# A helical minibinder against a Lentzea WXG100 protein

The target is a WXG100 family type VII secretion target from Lentzea, or possibly one domain of that protein. Its site is a long helical surface where nonpolar side chains lie between charged and polar ones. A 94-residue minibinder meets it mainly through helices 3 and 4.

Target sequence: MADKTRIDPDQARAENARLKNIAARFQSSVDKIKADAAAKDGCWGGDKFGEAFAKGYKPGATQMLDNSGKIDEGVEGATKQIDQTITEFEKTDENNSKNL

Starting binder: PSELEKMYIKAIEYLKEIGENEIEKDAKEIYEKIEELKEKDKEKYELAKLHFELLYNTIAFMSFFKNLGFDKMYKKSKAPAKQVIKVLEGILKN

Predicted structure:
Amino acid sequence: MADKTRIDPDQARAENARLKNIAARFQSSVDKIKADAAAKDGCWGGDKFGEAFAKGYKPGATQMLDNSGKIDEGVEGATKQIDQTITEFEKTDENNSKNL
Amino acid sequence: PSELEKMYIKAIEYLKEIGENEIEKDAKEIYEKIEELKEKDKEKYELAKLHFELLYNTIAFMSFFKNLGFDKMYKKSKAPAKQVIKVLEGILKN
């Protein structure tokens, strides 16, 4: 989205919508894993997965979920950057139209 | 095709498009092992499917950011993808 001469505002808005859809699916997959882990932790005190498996799985899964949360900050920034590019393009196009 | 297979096909398409050969190799091996579990260990199969969905959505971010030139976000999304792969490998190992 860096080349103003190639920006189509409707296409850029579609890319923002696509990004938001990917982010929603991503968050849904994170939430499903959190819910599954919570359900298993609460049912059997560790016996549901076996203690060795739970010890190996939980720390890695926890770090994975924490790192996944950091993607949300980047998505917000990318969405804002695309919106700003659309706004700047529409200002420039409006000004050029006035010079008919 | 199943929802898992649809995600796999699309994930591989994304990875080929953006040239992530090592992640592509890992995703293929993981998918094959998940499908082997379907009839052998339903609990691990379902757990692995949940994590493969996360992997797929992370790869979709990688593809999106690479194609639009958000190089910082592309690089930032690779570490989570590799981490999900490590978690999946742990699930599939026993």

All structures and outcomes here come from computational prediction, not measurement. Each step mutates the working design, the best so far, and is compared with it.

## Helix 3 and the outer surface

Step 1 is F64H. The binder's F64, on helix 3, rests against target E15, R18, L19 and I22. Predicted binding drops, and the mutation is set aside. Histidine keeps these partners except E15, but its polar ring probably suits the leucine and isoleucine less well.

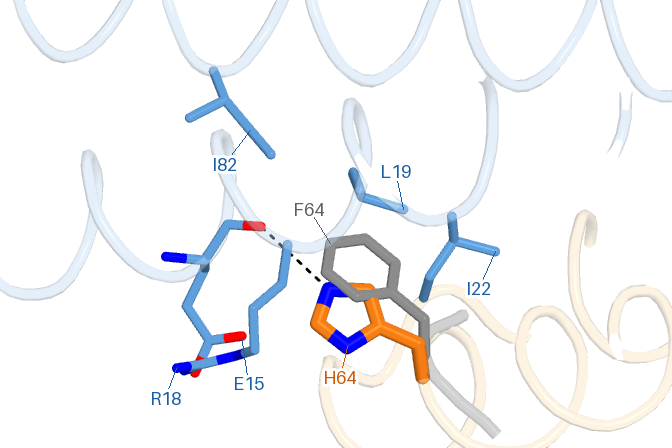
Binder F64H near target E15, R18, L19, I22 and I82, with the old side chain gray, the new one orange and target residues blue. Throughout, dashed lines are the polar contacts of just the one model drawn; the discussion ignores those that don't recur across predictions.

Step 2, E22K+E29K, reverses two charges on binder helix 2, where neither glutamate has a lasting contact with the target. The variant shows essentially unchanged predicted binding and is not kept. The lysines also stay clear of the target, which probably explains the indifference.

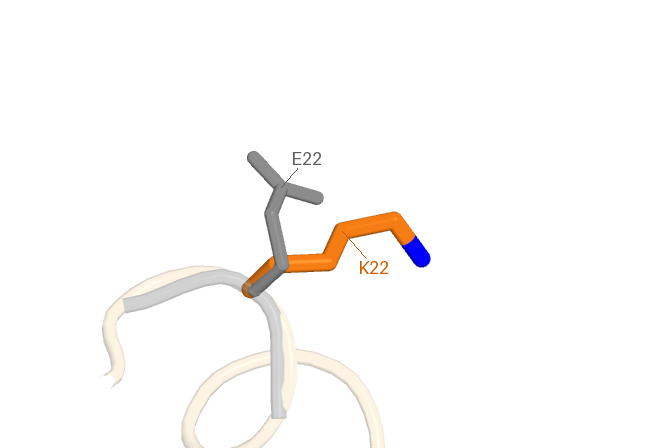
Binder E22K, with no target residue near enough to draw.

Step 3 is L50F+H51Y. Binder L50 lies against target K32 and D36, while binder H51 touches target I33 and M64 and hydrogen-bonds to target Y57. The predicted effect is strongly detrimental, and the pair is discarded. The model cannot place this variant reliably. Larger rings may crowd a close fit, though neither mutation can be singled out.

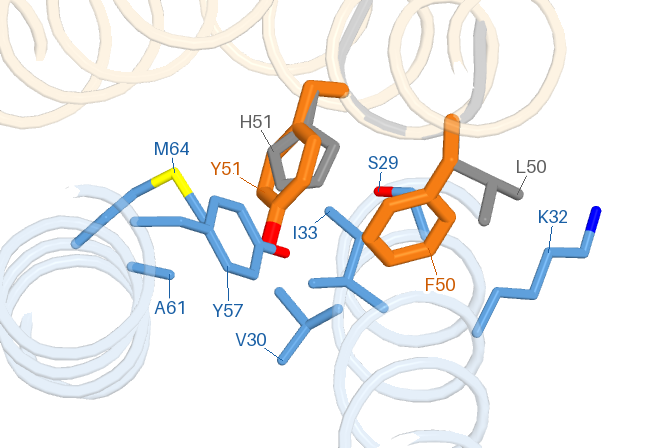
Binder L50F+H51Y, laid onto the working design's pose, near target S29, V30, K32, I33, Y57, A61 and M64.

Step 4 is E43W, at a helix 3 position where the glutamate only grazes target F49. Carrying it, the binder is predicted to be stronger, and this becomes the working design. The tryptophan meets target K40, W44, F49 and F53, although binder L47 loses F49. A broad indole ring plausibly covers this aromatic patch better than a carboxylate does.

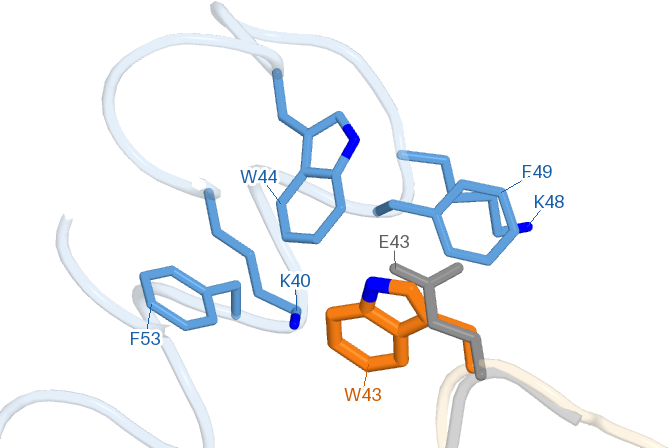
Binder E43W near target K40, W44, K48, F49 and F53.

## Along the nonpolar face

Step 5 is F64H+Q83D. Binder F64 occupies its patch around target L19, and Q83, on binder helix 4, touches target Q63 and M64 and hydrogen-bonds to N67. Computed binding falls, so the working design stands. The histidine retains only target R18 and I22, and the aspartate keeps the hydrogen bond but loses Q63. Since F64H was unfavorable alone, it may account for the decline.

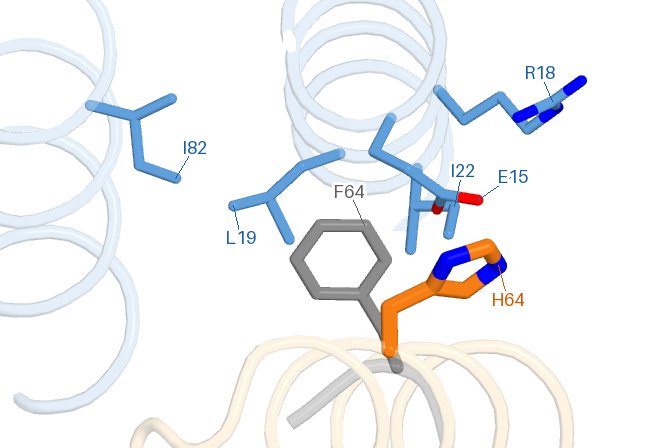
Binder F64H near target E15, R18, L19, I22 and I82.

Step 6, L47M+F65L, alters two helix 3 residues: binder L47 touches target Y57, and binder F65 touches target L19. The variant shows greatly reduced predicted binding and is dropped. Methionine adds target F53, but the new leucine has no stable partner, and contacts with target A23, G74 and A78 disappear elsewhere. Losing the ring may loosen that end of the interface, though the mutations are not tested separately.

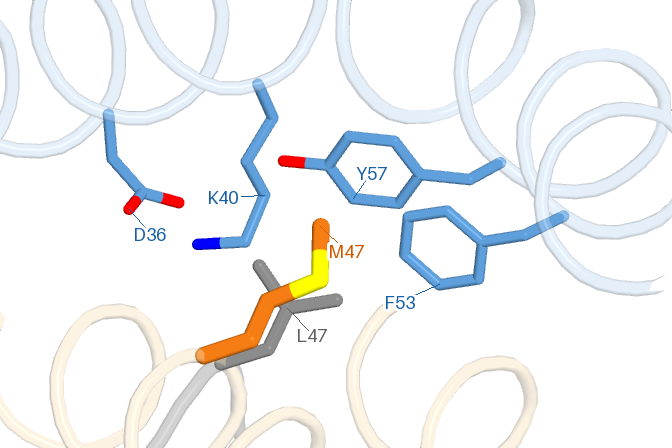
Binder L47M near target D36, K40, F53 and Y57.

Step 7 is L47I+L68V. Binder L47 leans on target Y57, and binder L68 on target E15. The modelled effect on binding is detrimental, and both leucines stay. Isoleucine trades Y57 for target K40 and F53, while valine falls short of the target. Shorter reach could contribute, as could the β-branching of both replacements, which helices accommodate less readily.

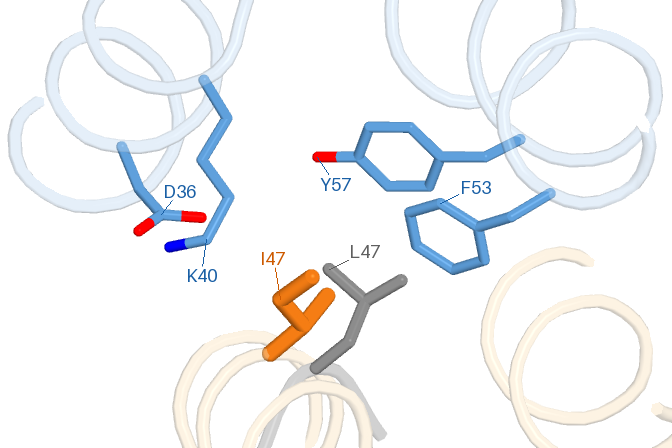
Binder L47I near target D36, K40, F53 and Y57.

Step 8 is L54K+F61T, in the middle of the interface. Binder L54 sits among target F26, S29, I33 and M64, and binder F61 among target L19, I22, A23, F26, I71 and V75. With both mutations the binder is predicted to be far weaker, and they are rejected. No dependable arrangement of the complex emerges. Burying a charge and replacing a large ring with a small polar group probably undermines the hydrophobic core.

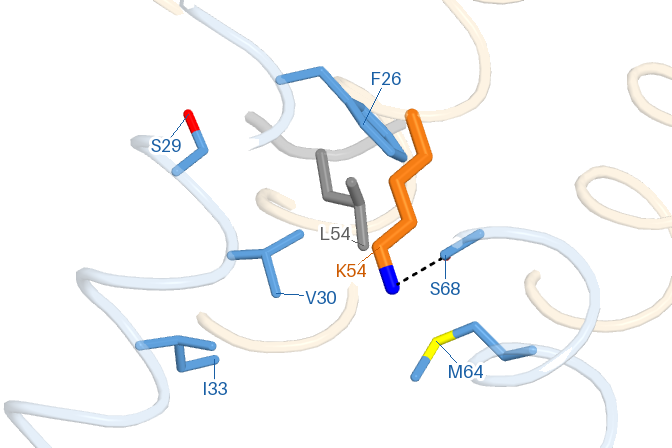
Binder L54K near target F26, S29, V30, I33, M64 and S68.

Step 9 is E53F+F65H. Binder E53 touches target S29 and forms a salt bridge with K32, while binder F65 contacts target L19. Predicted binding drops sharply, leaving the working design in place. The variant's position on the target is uncertain. Removing the salt bridge, putting a polar ring beside L19, or both could be responsible.

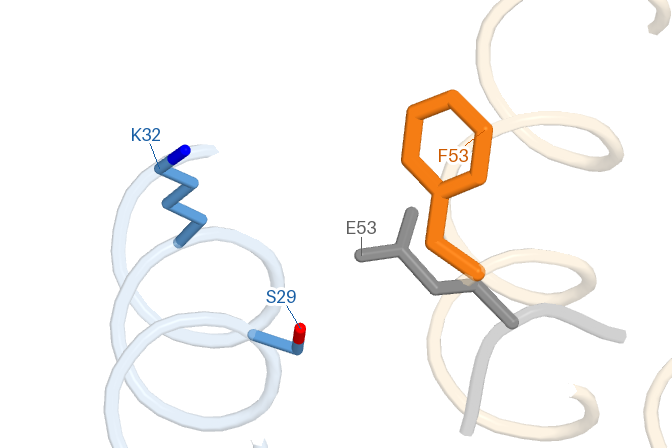
Binder E53F near target S29 and K32.

Step 10, F64I, returns to the binder ring that lies against target E15, R18, L19 and I22. The variant shows reduced computed binding and is not adopted. Isoleucine loses E15 and keeps the others. Nonpolar character alone seems insufficient here, and the β-branched shape may fit poorly.

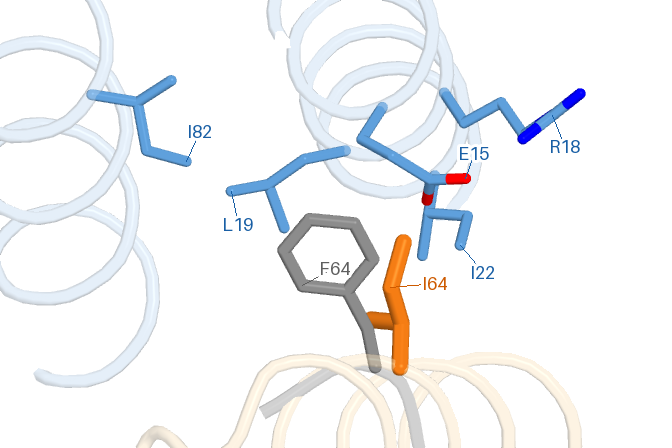
Binder F64I near target E15, R18, L19, I22 and I82.

## Helix 4 beside helix 3

Step 11 is V84T, on binder helix 4, where the valine touches target M64. The predicted effect is neutral, and valine is retained. Threonine has nearly the same shape and makes the same contact, so the position appears to tolerate a hydroxyl.

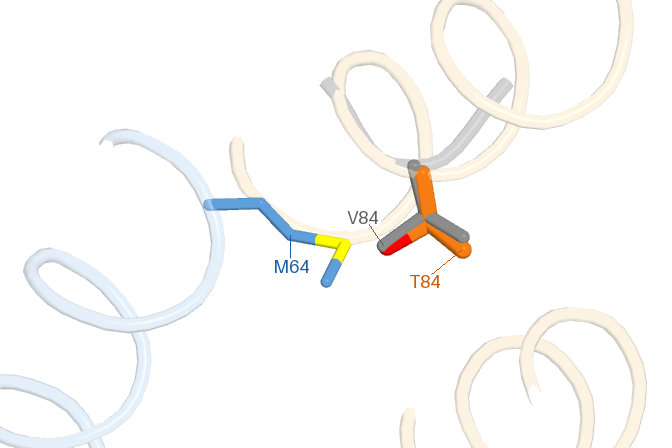
Binder V84T beside target M64.

Step 12 is F64L+P80I. Binder F64 still covers target E15, R18, L19 and I22, and binder P80, within helix 4, touches target I71. Carrying both, the binder is expected to be stronger, and it becomes the working design. Leucine gives up E15, as the other replacements here did, while isoleucine keeps I71 and adds target N67. Removing proline may steady the helix, and leucine suits helices well, but the gain belongs to the pair.

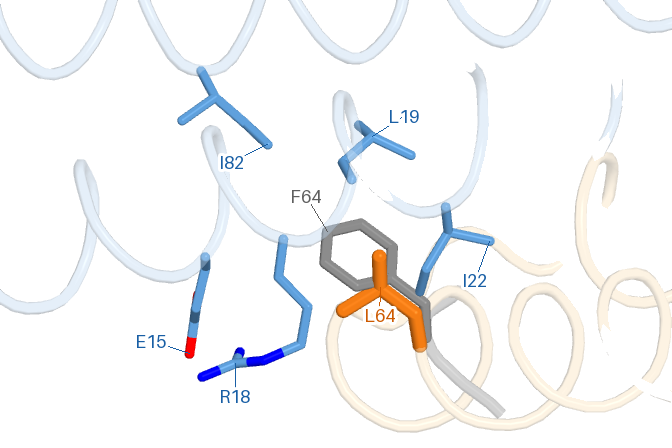
Binder F64L near target E15, R18, L19, I22 and I82.

Step 13 is F61L+I80Y. Binder F61 spans target L19, I22, A23, F26, I71 and V75, and binder I80 touches target N67 and I71. Modelled binding rises, and both mutations are carried forward. Leucine keeps just I22, F26 and V75. Tyrosine reaches target F26, M64, N67, S68 and I71 and hydrogen-bonds to the M64 backbone. Elsewhere, binder Y14 gains a hydrogen bond to target R18. The smaller leucine may make room for the tyrosine, although neither mutation is isolated.

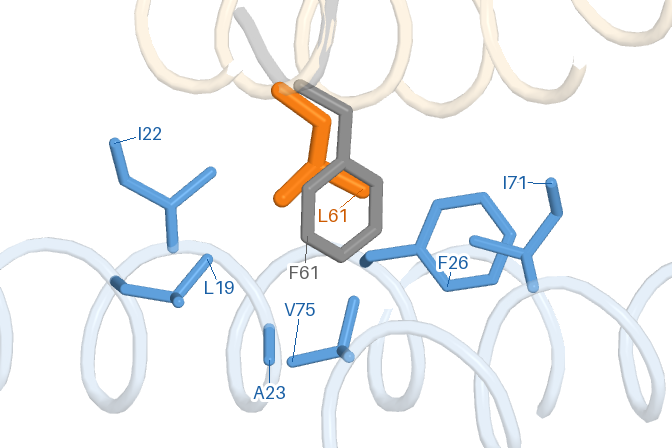
Binder F61L near target L19, I22, A23, F26, I71 and V75.

Step 14 is T58Y, on binder helix 3, where the threonine only brushes target F26. The variant shows much weaker predicted binding and is set aside. Yet the tyrosine touches target F26, S68 and I71 and hydrogen-bonds to S68, while binder Y14 loses its bond to target R18. The added contacts do not explain the result. One possibility is crowding, since binder Y80 already uses the same target residues.

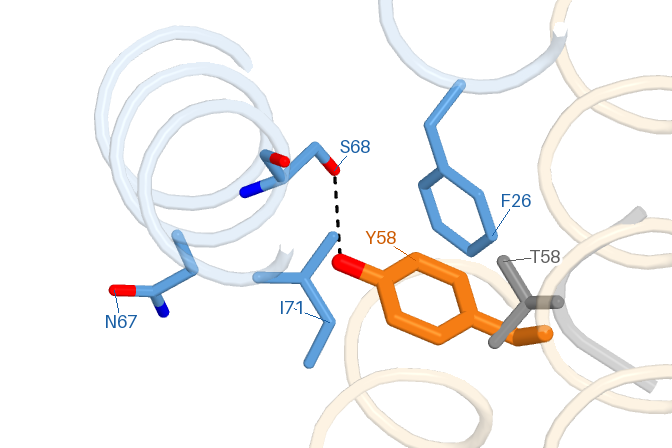
Binder T58Y near target F26, N67, S68 and I71.

## The rim of the interface

Step 15 is G19K+W43E. Binder G19 sits in a loop without a regular target partner, and binder W43 lies against target K40 and F53. The computed effect is neutral, so the working design is unchanged. Neither new residue holds a contact with the target. The tryptophan may matter less in this background, or the lysine may offset its loss, and the contacts do not settle which.

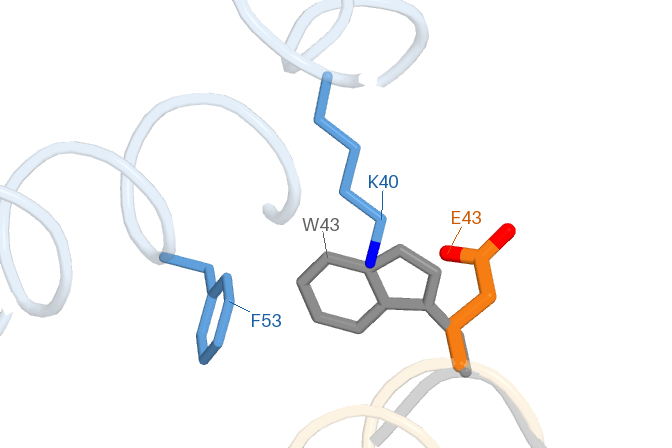
Binder W43E near target K40 and F53.

Step 16 is E53Q+Q83K. Binder E53 touches target S29 and pairs with K32, while binder Q83 touches target M64 and hydrogen-bonds to N67. With these mutations, predicted binding is about the same, and they are not kept. Both replacements make only faint contact, and binder N57 gains a hydrogen bond to target S29. The lost polar bonds seem dispensable, perhaps because water competes for them at the rim.

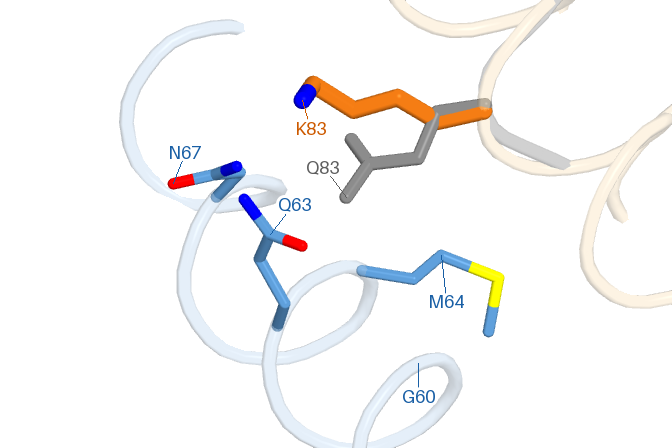
Binder Q83K near target G60, Q63, M64 and N67.

## What the target asks of a binder

The best design is the one from step 13, which differs from the start by E43W+F61L+F64L+P80Y. It is predicted to bind far better than the starting binder, and its interface is modelled with confidence.

Final binder: PSELEKMYIKAIEYLKEIGENEIEKDAKEIYEKIEELKEKDKWKYELAKLHFELLYNTIALMSLFKNLGFDKMYKKSKAYAKQVIKVLEGILKN

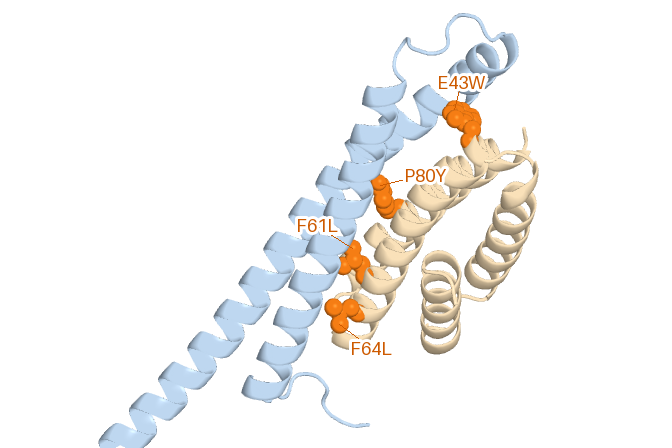
The whole final complex, with the target pale blue, the binder pale orange and side chains that differ from the start as orange spheres.

The predictions favor a continuous nonpolar face on binder helix 3. Binder L54 and L61 flank target F26, and binder L64 and F65 cover target L19. On helix 4, they favor tyrosine at binder position 80, paired with leucine at 61, reaching between target F26, M64 and I71. Binder L47, L50, H51 and L68 are best left in place, though the evidence comes only from paired mutations.

The margins are more forgiving. Tryptophan at binder position 43 helps early in the predictions but may be optional later. Binder position 84 accepts valine or threonine, 53 and 83 accept other long polar side chains, and 22 and 29 accept charge reversal.

The predictions disfavor histidine or isoleucine at binder position 64 and tyrosine at 58 alongside Y80. Less certainly, they argue against charged or polar residues at 54, 61 and 65, shrinking F65, and bulkier rings at 50, 51 and 53. Well-fitted side chains on this nonpolar surface appear to matter more than simply adding contacts.